# Substitutions in a minibinder against Neisseria terminase

The starting design is a 67-residue, three-helix minibinder set against a Neisseria terminase, possibly a single domain of that protein.

Target sequence: MILEFIKKLFGATGGSVSSSPKRGGWNEEEGVYYAKGSYDNAVEYNNELMCIANFMLYHMEDMNKAMDRRDYAQAEKVRVQWIAAIPNYIAQADKLGAYKGDASLLNALKNHLRFFSDLMEDGYKKLIQIRASGKHGSEEDEEQLDENNEKILDSTDKFNEVSDEFLEKFEDE

Starting binder: NKELEEIYKGLSSKSKELFLDYLKKYEEYKKKGKKYKKYYFYQFIYNIQVIALISQDEKRKEEKKKK

All structures and outcomes here are computed predictions, and none comes from an experiment.

The binder's third helix supplies most of the interface. Its Tyr39, Tyr42, Tyr46, Leu53 and Ile54 lie along target helices bearing Met50, Leu57, Ile152 and Leu167, while its charged end pairs with target Asp68, Arg131, Glu142 and Asp146. Each trial makes substitutions in the incumbent, the best binder so far.

## Trial 1

Problem: Binder Tyr39 rests on target Leu167 and hydrogen-bonds to Ser163, binder Tyr40 grazes target Asp164, and binder Gln49 hydrogen-bonds to target Asn54. What do Tyr39Glu, Tyr40Phe and Gln49Ser do?

Solution: The variant scores below the incumbent. Glu39 bonds to target Asn46 instead of Ser163, Phe40 makes no lasting contact, and Ser49 loses target Leu3, Phe10 and Asn54. The smaller side chains at 39 and 49 probably fill the interface less well.

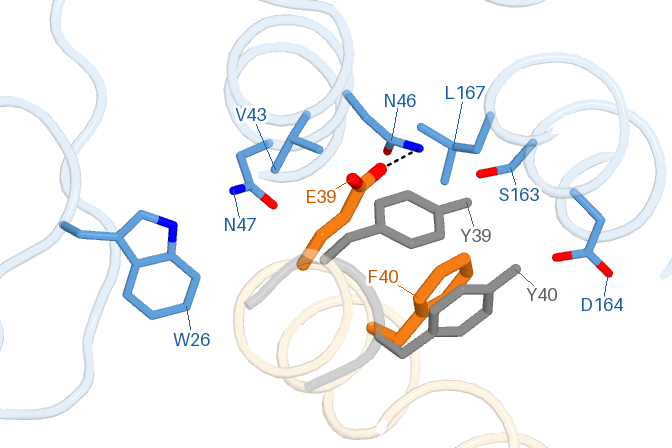
Tyr39Glu and Tyr40Phe, with old side chains in gray, new ones in orange, and target residues including Asn46, Ser163 and Leu167 in blue. Only one of the repeated predictions is pictured each time, with dashes for its possible hydrogen bonds; some don't hold up in repeat predictions, and the text doesn't count them.

## Trial 2

Problem: Binder Leu53 sits against target Leu57, Met60 and Glu61, and binder Arg60 forms a salt bridge with target Asp68. How do Leu53Phe and Arg60Gln fare?

Solution: Predicted binding is weaker. Phe53 leaves target Leu57 and reaches Trp82 and Tyr124, while Gln60 trades the salt bridge for a hydrogen bond to target His136. Binder Gln49 and Glu58 both lose hydrogen bonds, suggesting that the bulky ring shifts the helix.

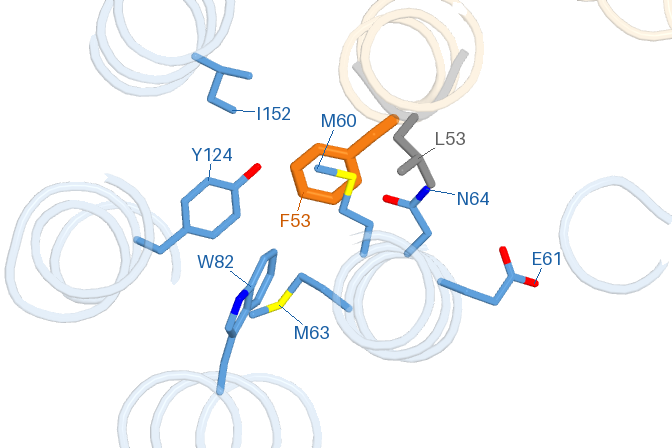
Leu53Phe among target Met60, Asn64, Trp82 and Tyr124.

## Trial 3

Problem: Binder Tyr42 contacts target Phe10, Tyr33 and Met50, binder Leu53 covers target Leu57, and binder Glu58 hydrogen-bonds to target Asn149. What follows from Tyr42Lys, Leu53Ser and Glu58Asn?

Solution: The design scores far below the incumbent and cannot be reliably placed on the target. Putting a charge in a largely nonpolar site while removing leucine's packing could explain this, though the effects are not separated.

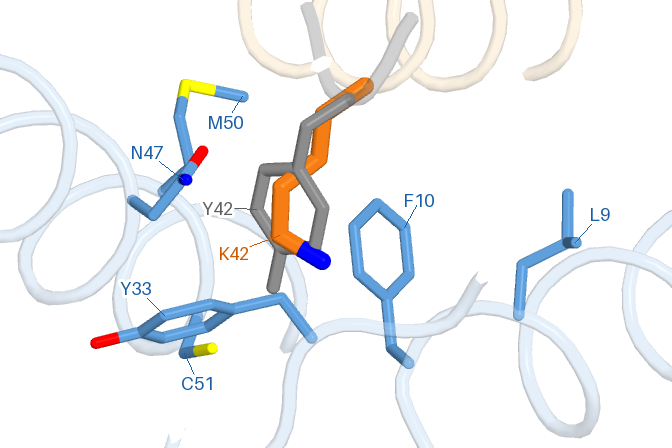
Tyr42Lys beside target Phe10, Tyr33, Asn47 and Met50.

## Trial 4

Problem: Binder Asn47 hydrogen-bonds to target Asn160, while binder Val50 and Ile51 skim target Ile152 and Leu153, respectively. How do Asn47Gln, Val50His and Ile51Tyr compare?

Solution: They are expected to hurt badly, and no dependable bound structure emerges. All three side chains grow, so crowding is plausible: light contact need not mean spare room.

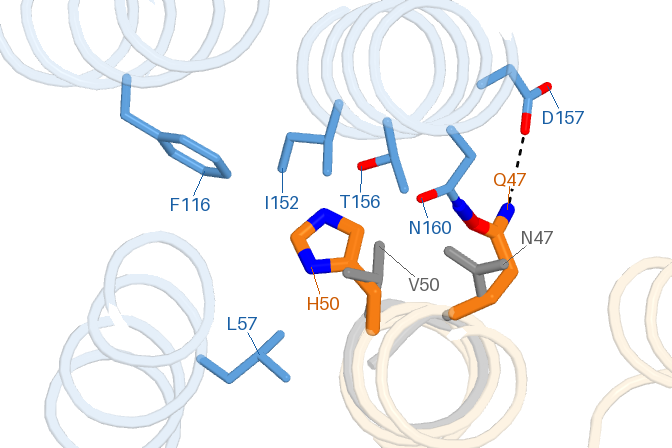
Val50His and Asn47Gln near target Leu57, Ile152, Thr156 and Asn160.

## Trial 5

Problem: Binder Tyr40 just reaches target Asp164, and binder Ile45 nestles among target Ile6, Leu9 and Phe10. What happens with Tyr40Ile and Ile45Phe?

Solution: The pair is predicted to impair binding. Ile40 only brushes target Leu167, Phe45 holds no steady contact, and binder Gln49 loses its bond to target Asn54. This nonpolar patch may suit isoleucine's shape better than a flat ring.

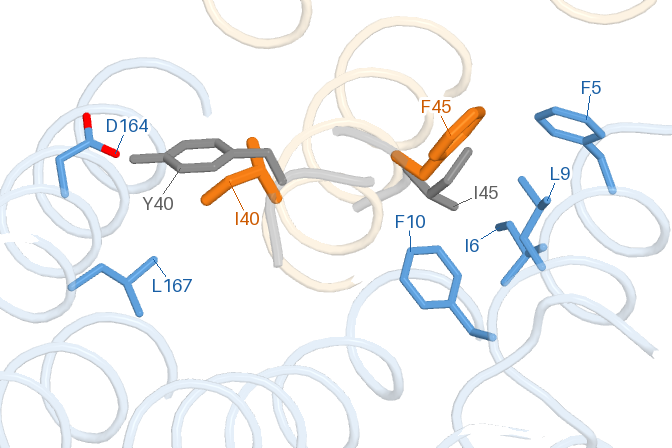
Ile45Phe and Tyr40Ile with target Ile6, Leu9, Phe10 and Leu167.

## Trial 6

Problem: Binder Tyr22 and Tyr40 lightly touch target Asp157 and Asp164, respectively, and binder Tyr39 bonds to target Ser163. What is the effect of Tyr22Asn, Tyr39His and Tyr40Lys?

Solution: Predicted binding is about unchanged, and the incumbent stays. Asn22 has no stable partner, His39 keeps the Ser163 bond and Leu167 contact on the target, and Lys40 forms a salt bridge with target Asp164. Histidine seems to do part of tyrosine's job, with the new charge pair perhaps offsetting lost packing.

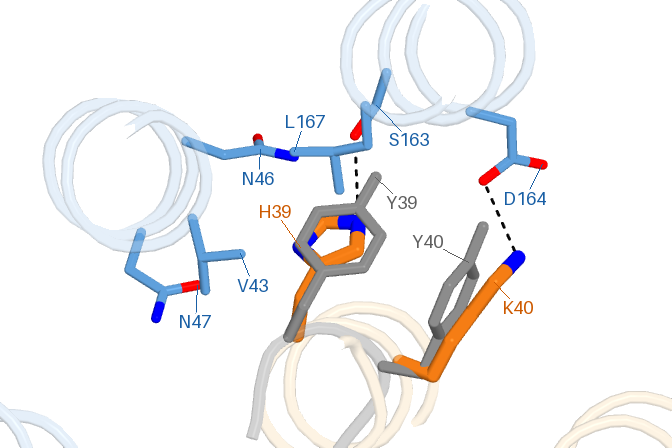
Tyr39His and Tyr40Lys near target Ser163, Asp164 and Leu167.

## Trial 7

Problem: Binder Asn1 has no regular partner, binder Ile7 meets target Ile2 and Ile6, and binder Leu53 lies on target Leu57 and Met60. How do Asn1Glu, Ile7Tyr and Leu53Ile fare?

Solution: Predicted binding is much weaker, with no trustworthy placement. Tyrosine may be too large at 7, or isoleucine's branching near the backbone may fit poorly at 53.

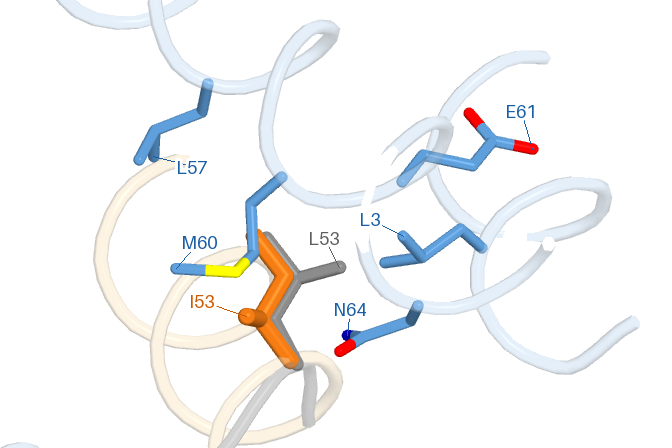
Leu53Ile beside target Leu57, Met60, Glu61 and Asn64.

## Trial 8

Problem: Binder Lys25 pairs with target Asp164, which binder Tyr40 grazes. Binder Glu58 bonds to target Asn149 near the like-charged Asp146. What do Lys25Asn, Tyr40Trp and Glu58Asn do?

Solution: They are expected to hurt. Trp40 leans on target Leu167, but Asn25 loses the salt bridge and Asn58 the hydrogen bond. The added packing apparently does not repay those polar losses.

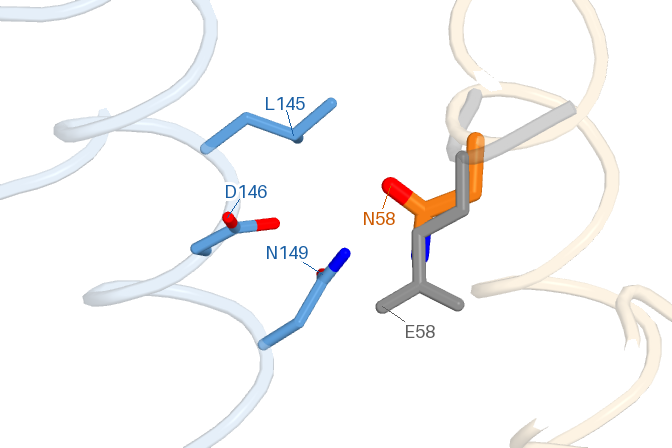
Glu58Asn near target Leu145, Asp146 and Asn149.

## Trial 9

Problem: Binder Lys38, Asp57 and Lys64 form salt bridges with target Glu28, Arg131 and Glu142, respectively. What follows from Lys38Arg, Asp57Lys and Lys64Ala?

Solution: This set scores below the incumbent. Arg38 preserves the old contacts, Lys57 retains only packing on target Leu145, and Ala64 loses touch. The broken salt bridges are a likely cause, perhaps compounded by a positive charge near target Arg131.

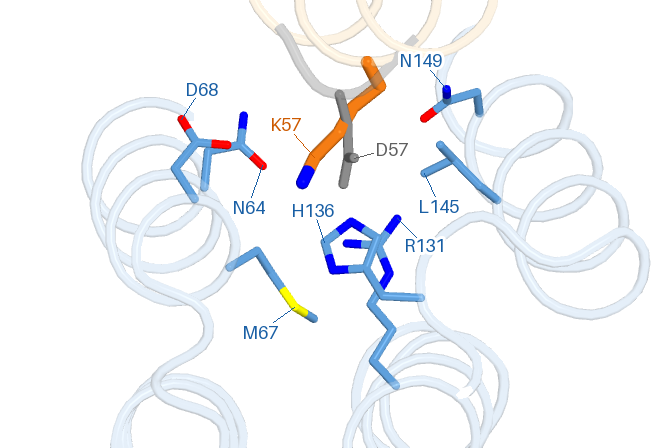
Asp57Lys with target Asp68, Arg131 and Leu145.

## Trial 10

Problem: Binder Lys25 and Lys38 pair with target Asp164 and Glu28, and binder Tyr39 bonds to target Ser163. What happens with Lys25Leu, Lys38Leu and Tyr39Phe?

Solution: They are predicted to impair binding severely, leaving the bound arrangement uncertain. Each removes a charge or hydroxyl, which suggests that nonpolar bulk alone does not satisfy this region.

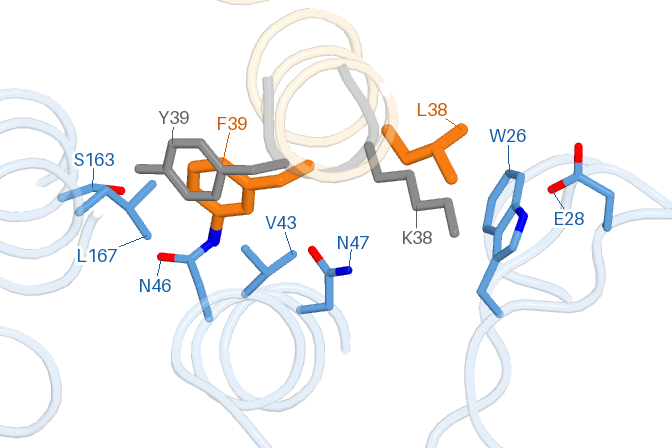
Tyr39Phe and Lys38Leu near target Trp26, Glu28, Ser163 and Leu167.

## Trial 11

Problem: Binder Glu3 rests on target Phe5, and binder Glu58 bonds to target Asn149 close to Asp146. How do Glu3Met and Glu58Arg compare?

Solution: Predicted binding is weaker. Met3 still meets target Phe5, and Arg58 gains a salt bridge to target Asp146. The contacts give no clear explanation, although the Asn149 bond disappears, as does some packing by binder Gln43 and Lys64.

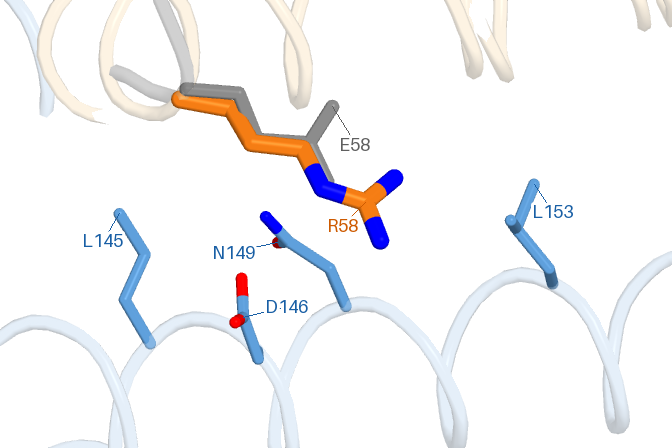
Glu58Arg beside target Leu145, Asp146 and Asn149.

## Trial 12

Problem: Binder Lys61 lies on target Glu142 and pairs with Asp146, while binder Lys67 has no persistent contact. What do Lys61Leu and Lys67Glu do?

Solution: The variant scores above the incumbent and replaces it, so both substitutions carry forward. Leu61 settles against target Gly137, Glu142 and Leu145, and Glu67 grazes target Arg70. Nonpolar packing at 61 may be worth more than the salt bridge, though neither substitution is tested alone.

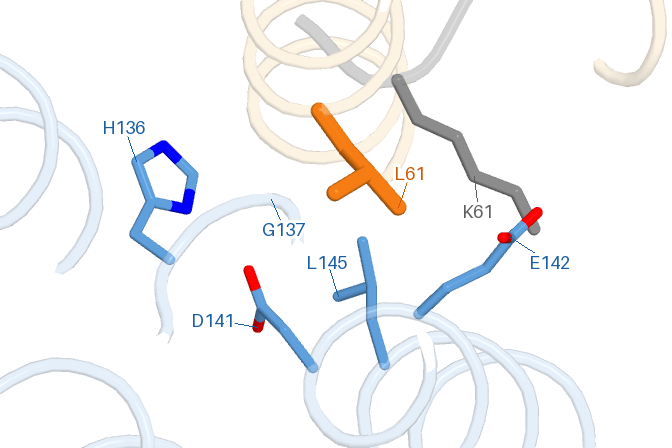
Lys61Leu near target Gly137, Glu142 and Leu145, with the old binder laid onto the new pose.

## Trial 13

Problem: Binder Glu3 now pairs with target Lys8, and binder Lys64 touches target His136 and Gly137. Binder Tyr46 fits among target Met50, Ala53, Asn54 and Leu57 and hydrogen-bonds to His112. How do Glu3Tyr, Tyr46Leu and Lys64Thr fare?

Solution: They are expected to hurt. Tyr3 loses the salt bridge, Thr64 keeps the old packing, and Leu46 reaches only target Met50. Leucine probably lacks the length and hydroxyl that this site rewards.

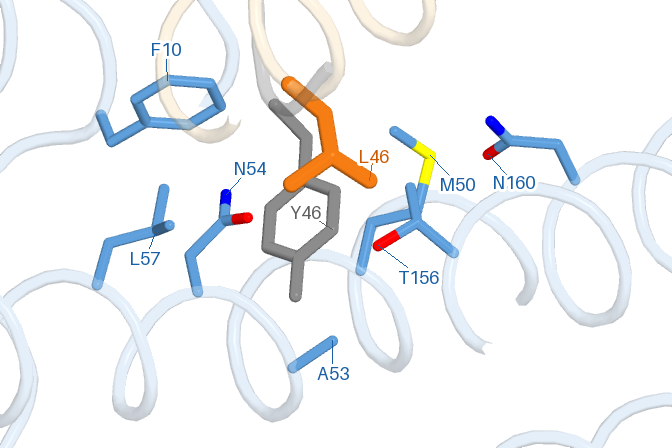
Tyr46Leu among target Met50, Ala53, Asn54 and Leu57.

## Trial 14

Problem: Binder Ile54 presses against target Asn149, Ile152 and Leu153, and binder Gln56 hydrogen-bonds to target Asn64. What follows from Ile54His and Gln56Leu?

Solution: The design scores far below the incumbent, with no reliable complex to inspect. A polar ring may suit the mostly aliphatic patch poorly, and leucine cannot make glutamine's side-chain hydrogen bond.

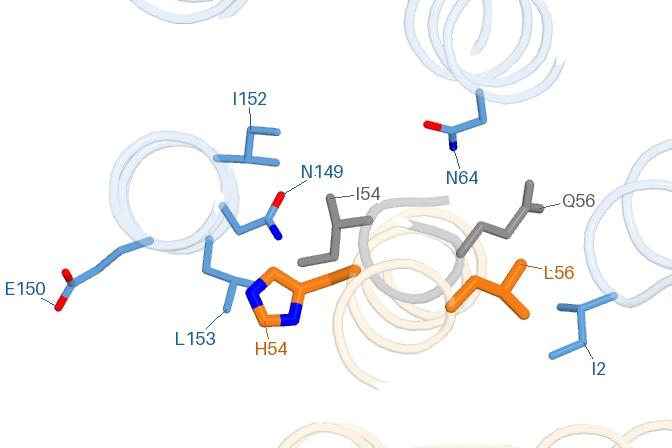
Ile54His and Gln56Leu with target Asn64, Asn149, Ile152 and Leu153.

## Trial 15

Problem: Binder Glu3 pairs with target Lys8, binder Lys35 bonds to the backbone of target Glu171, and binder Tyr46 bonds to target His112. What happens with Glu3Lys, Lys35Ala and Tyr46Ile?

Solution: Predicted binding is far weaker. All three interactions vanish, although Ile46 contacts target Phe10, Met50 and Asn54. An aliphatic residue again seems a poor replacement at 46, but the other losses may contribute.

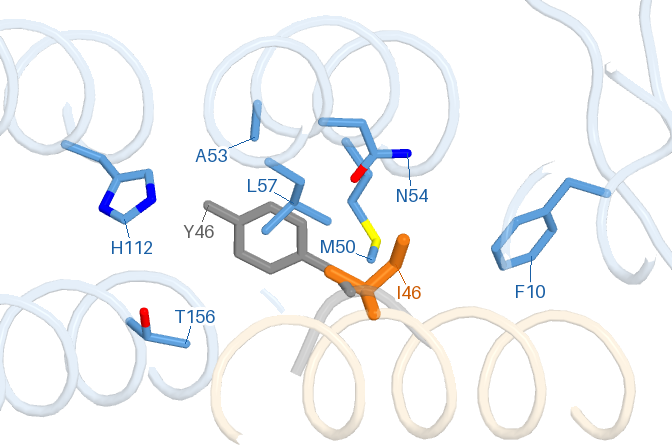
Tyr46Ile near target Phe10, Met50, Asn54 and His112.

## Trial 16

Problem: Binder Tyr39 now hydrogen-bonds to target Ser163 and Asp164, and binder Ile54 covers target Ile152 and Leu153. What is the effect of Tyr39Asp and Ile54Arg?

Solution: They are expected to hurt greatly, and the binder's placement is unresolved. Aspartate may be repelled by target Asp164, while arginine would bring charge onto a nonpolar surface.

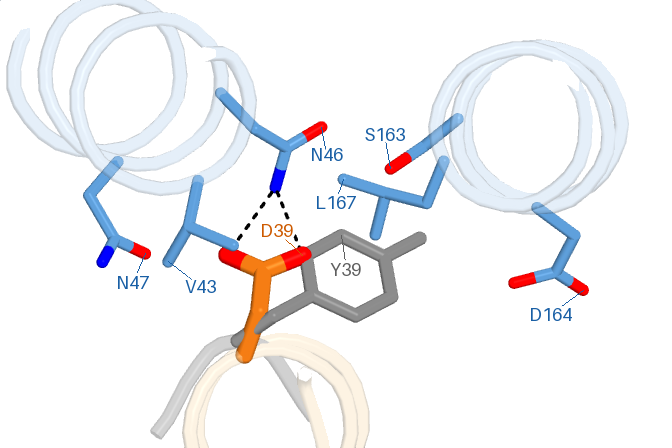
Tyr39Asp beside target Ser163, Asp164 and Leu167.

## Trial 17

Problem: Binder Tyr39 spans target Asn46, Ser163 and Leu167, and binder Glu58 bonds to target Asn149. How do Tyr39Glu and Glu58Asn compare?

Solution: The pair is predicted to impair binding sharply. Glu39 contacts target Trp26 and Val43 instead, Asn58 makes only glancing contacts, and binder Lys35 loses its bond to target Glu171. As in trial 1, an acid at 39 seems unable to hold the target's Ser163 region.

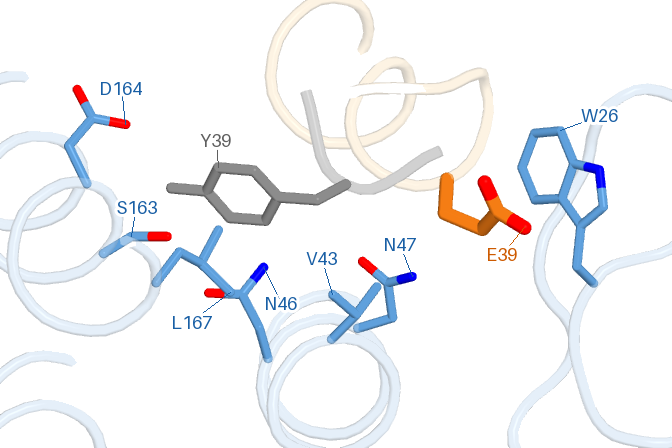
Tyr39Glu with target Trp26, Val43, Ser163 and Leu167.

## Trial 18

Problem: Binder Tyr42 lies among target Leu9, Tyr33, Asn47, Met50 and Cys51. Binder Gln56 bonds to target Asn64, and binder Arg60 pairs with target Asp68 near the like-charged Arg131. What do Tyr42Gly, Gln56Lys and Arg60Gln do?

Solution: Predicted binding is far stronger, and this variant becomes the incumbent. The backbones of binder Gly42 and Lys38 hydrogen-bond to target Asn47, while Lys56 only skims target Asn64. Gln60 hydrogen-bonds to target Asp68 without placing a charge near Arg131. Removing the ring may let the helix sit closer, and reduced repulsion may help, but no substitution is isolated.

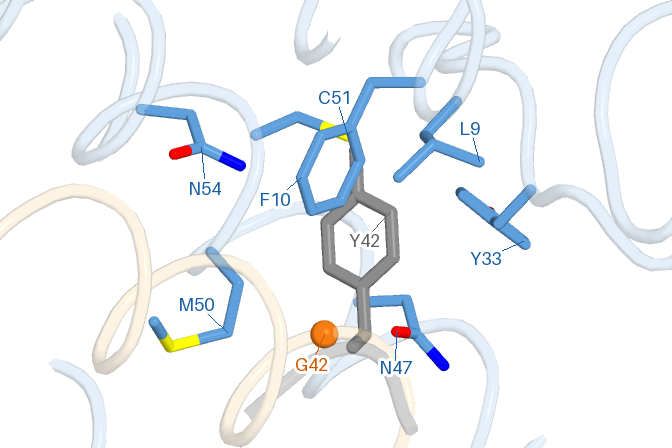
Tyr42Gly near target Tyr33, Asn47, Met50 and Cys51.

## What this target wants from a binder

The best design comes from trial 18 and scores far above the start. It carries Tyr42Gly, Gln56Lys, Arg60Gln, Lys61Leu and Lys67Glu, and its interface is predicted with confidence.

Final binder: NKELEEIYKGLSSKSKELFLDYLKKYEEYKKKGKKYKKYYFGQFIYNIQVIALISKDEKQLEEKKKE

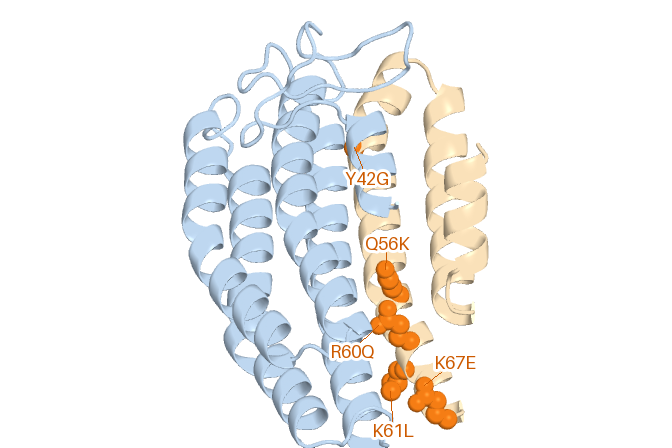
The final complex, with the target pale blue, the binder pale orange and side chains that differ from the start as orange spheres.

The predictions favor an interface carried by the binder's third helix, although grouped substitutions make each preference an inference. Binder position 39 suits a ring that can hydrogen-bond to target Ser163, and position 46 a tyrosine reaching target His112. Binder Ile45, Leu53, Ile54 and Leu61 supply aliphatic packing. Glycine is favored at binder position 42, where the backbone meets target Asn47, at least alongside binder Lys56 and Gln60.

Around this core, the predictions favor keeping binder Lys25, Lys38 and Asp57 opposite target Asp164, Glu28 and Arg131, and retaining the hydrogen bonds of binder Lys35, Asn47, Gln49 and Glu58. They disfavor binders with acids at 39, aliphatic residues at 46, polar or charged residues at 54, reshaped side chains at 45 or 53, or added bulk across 47, 50 and 51.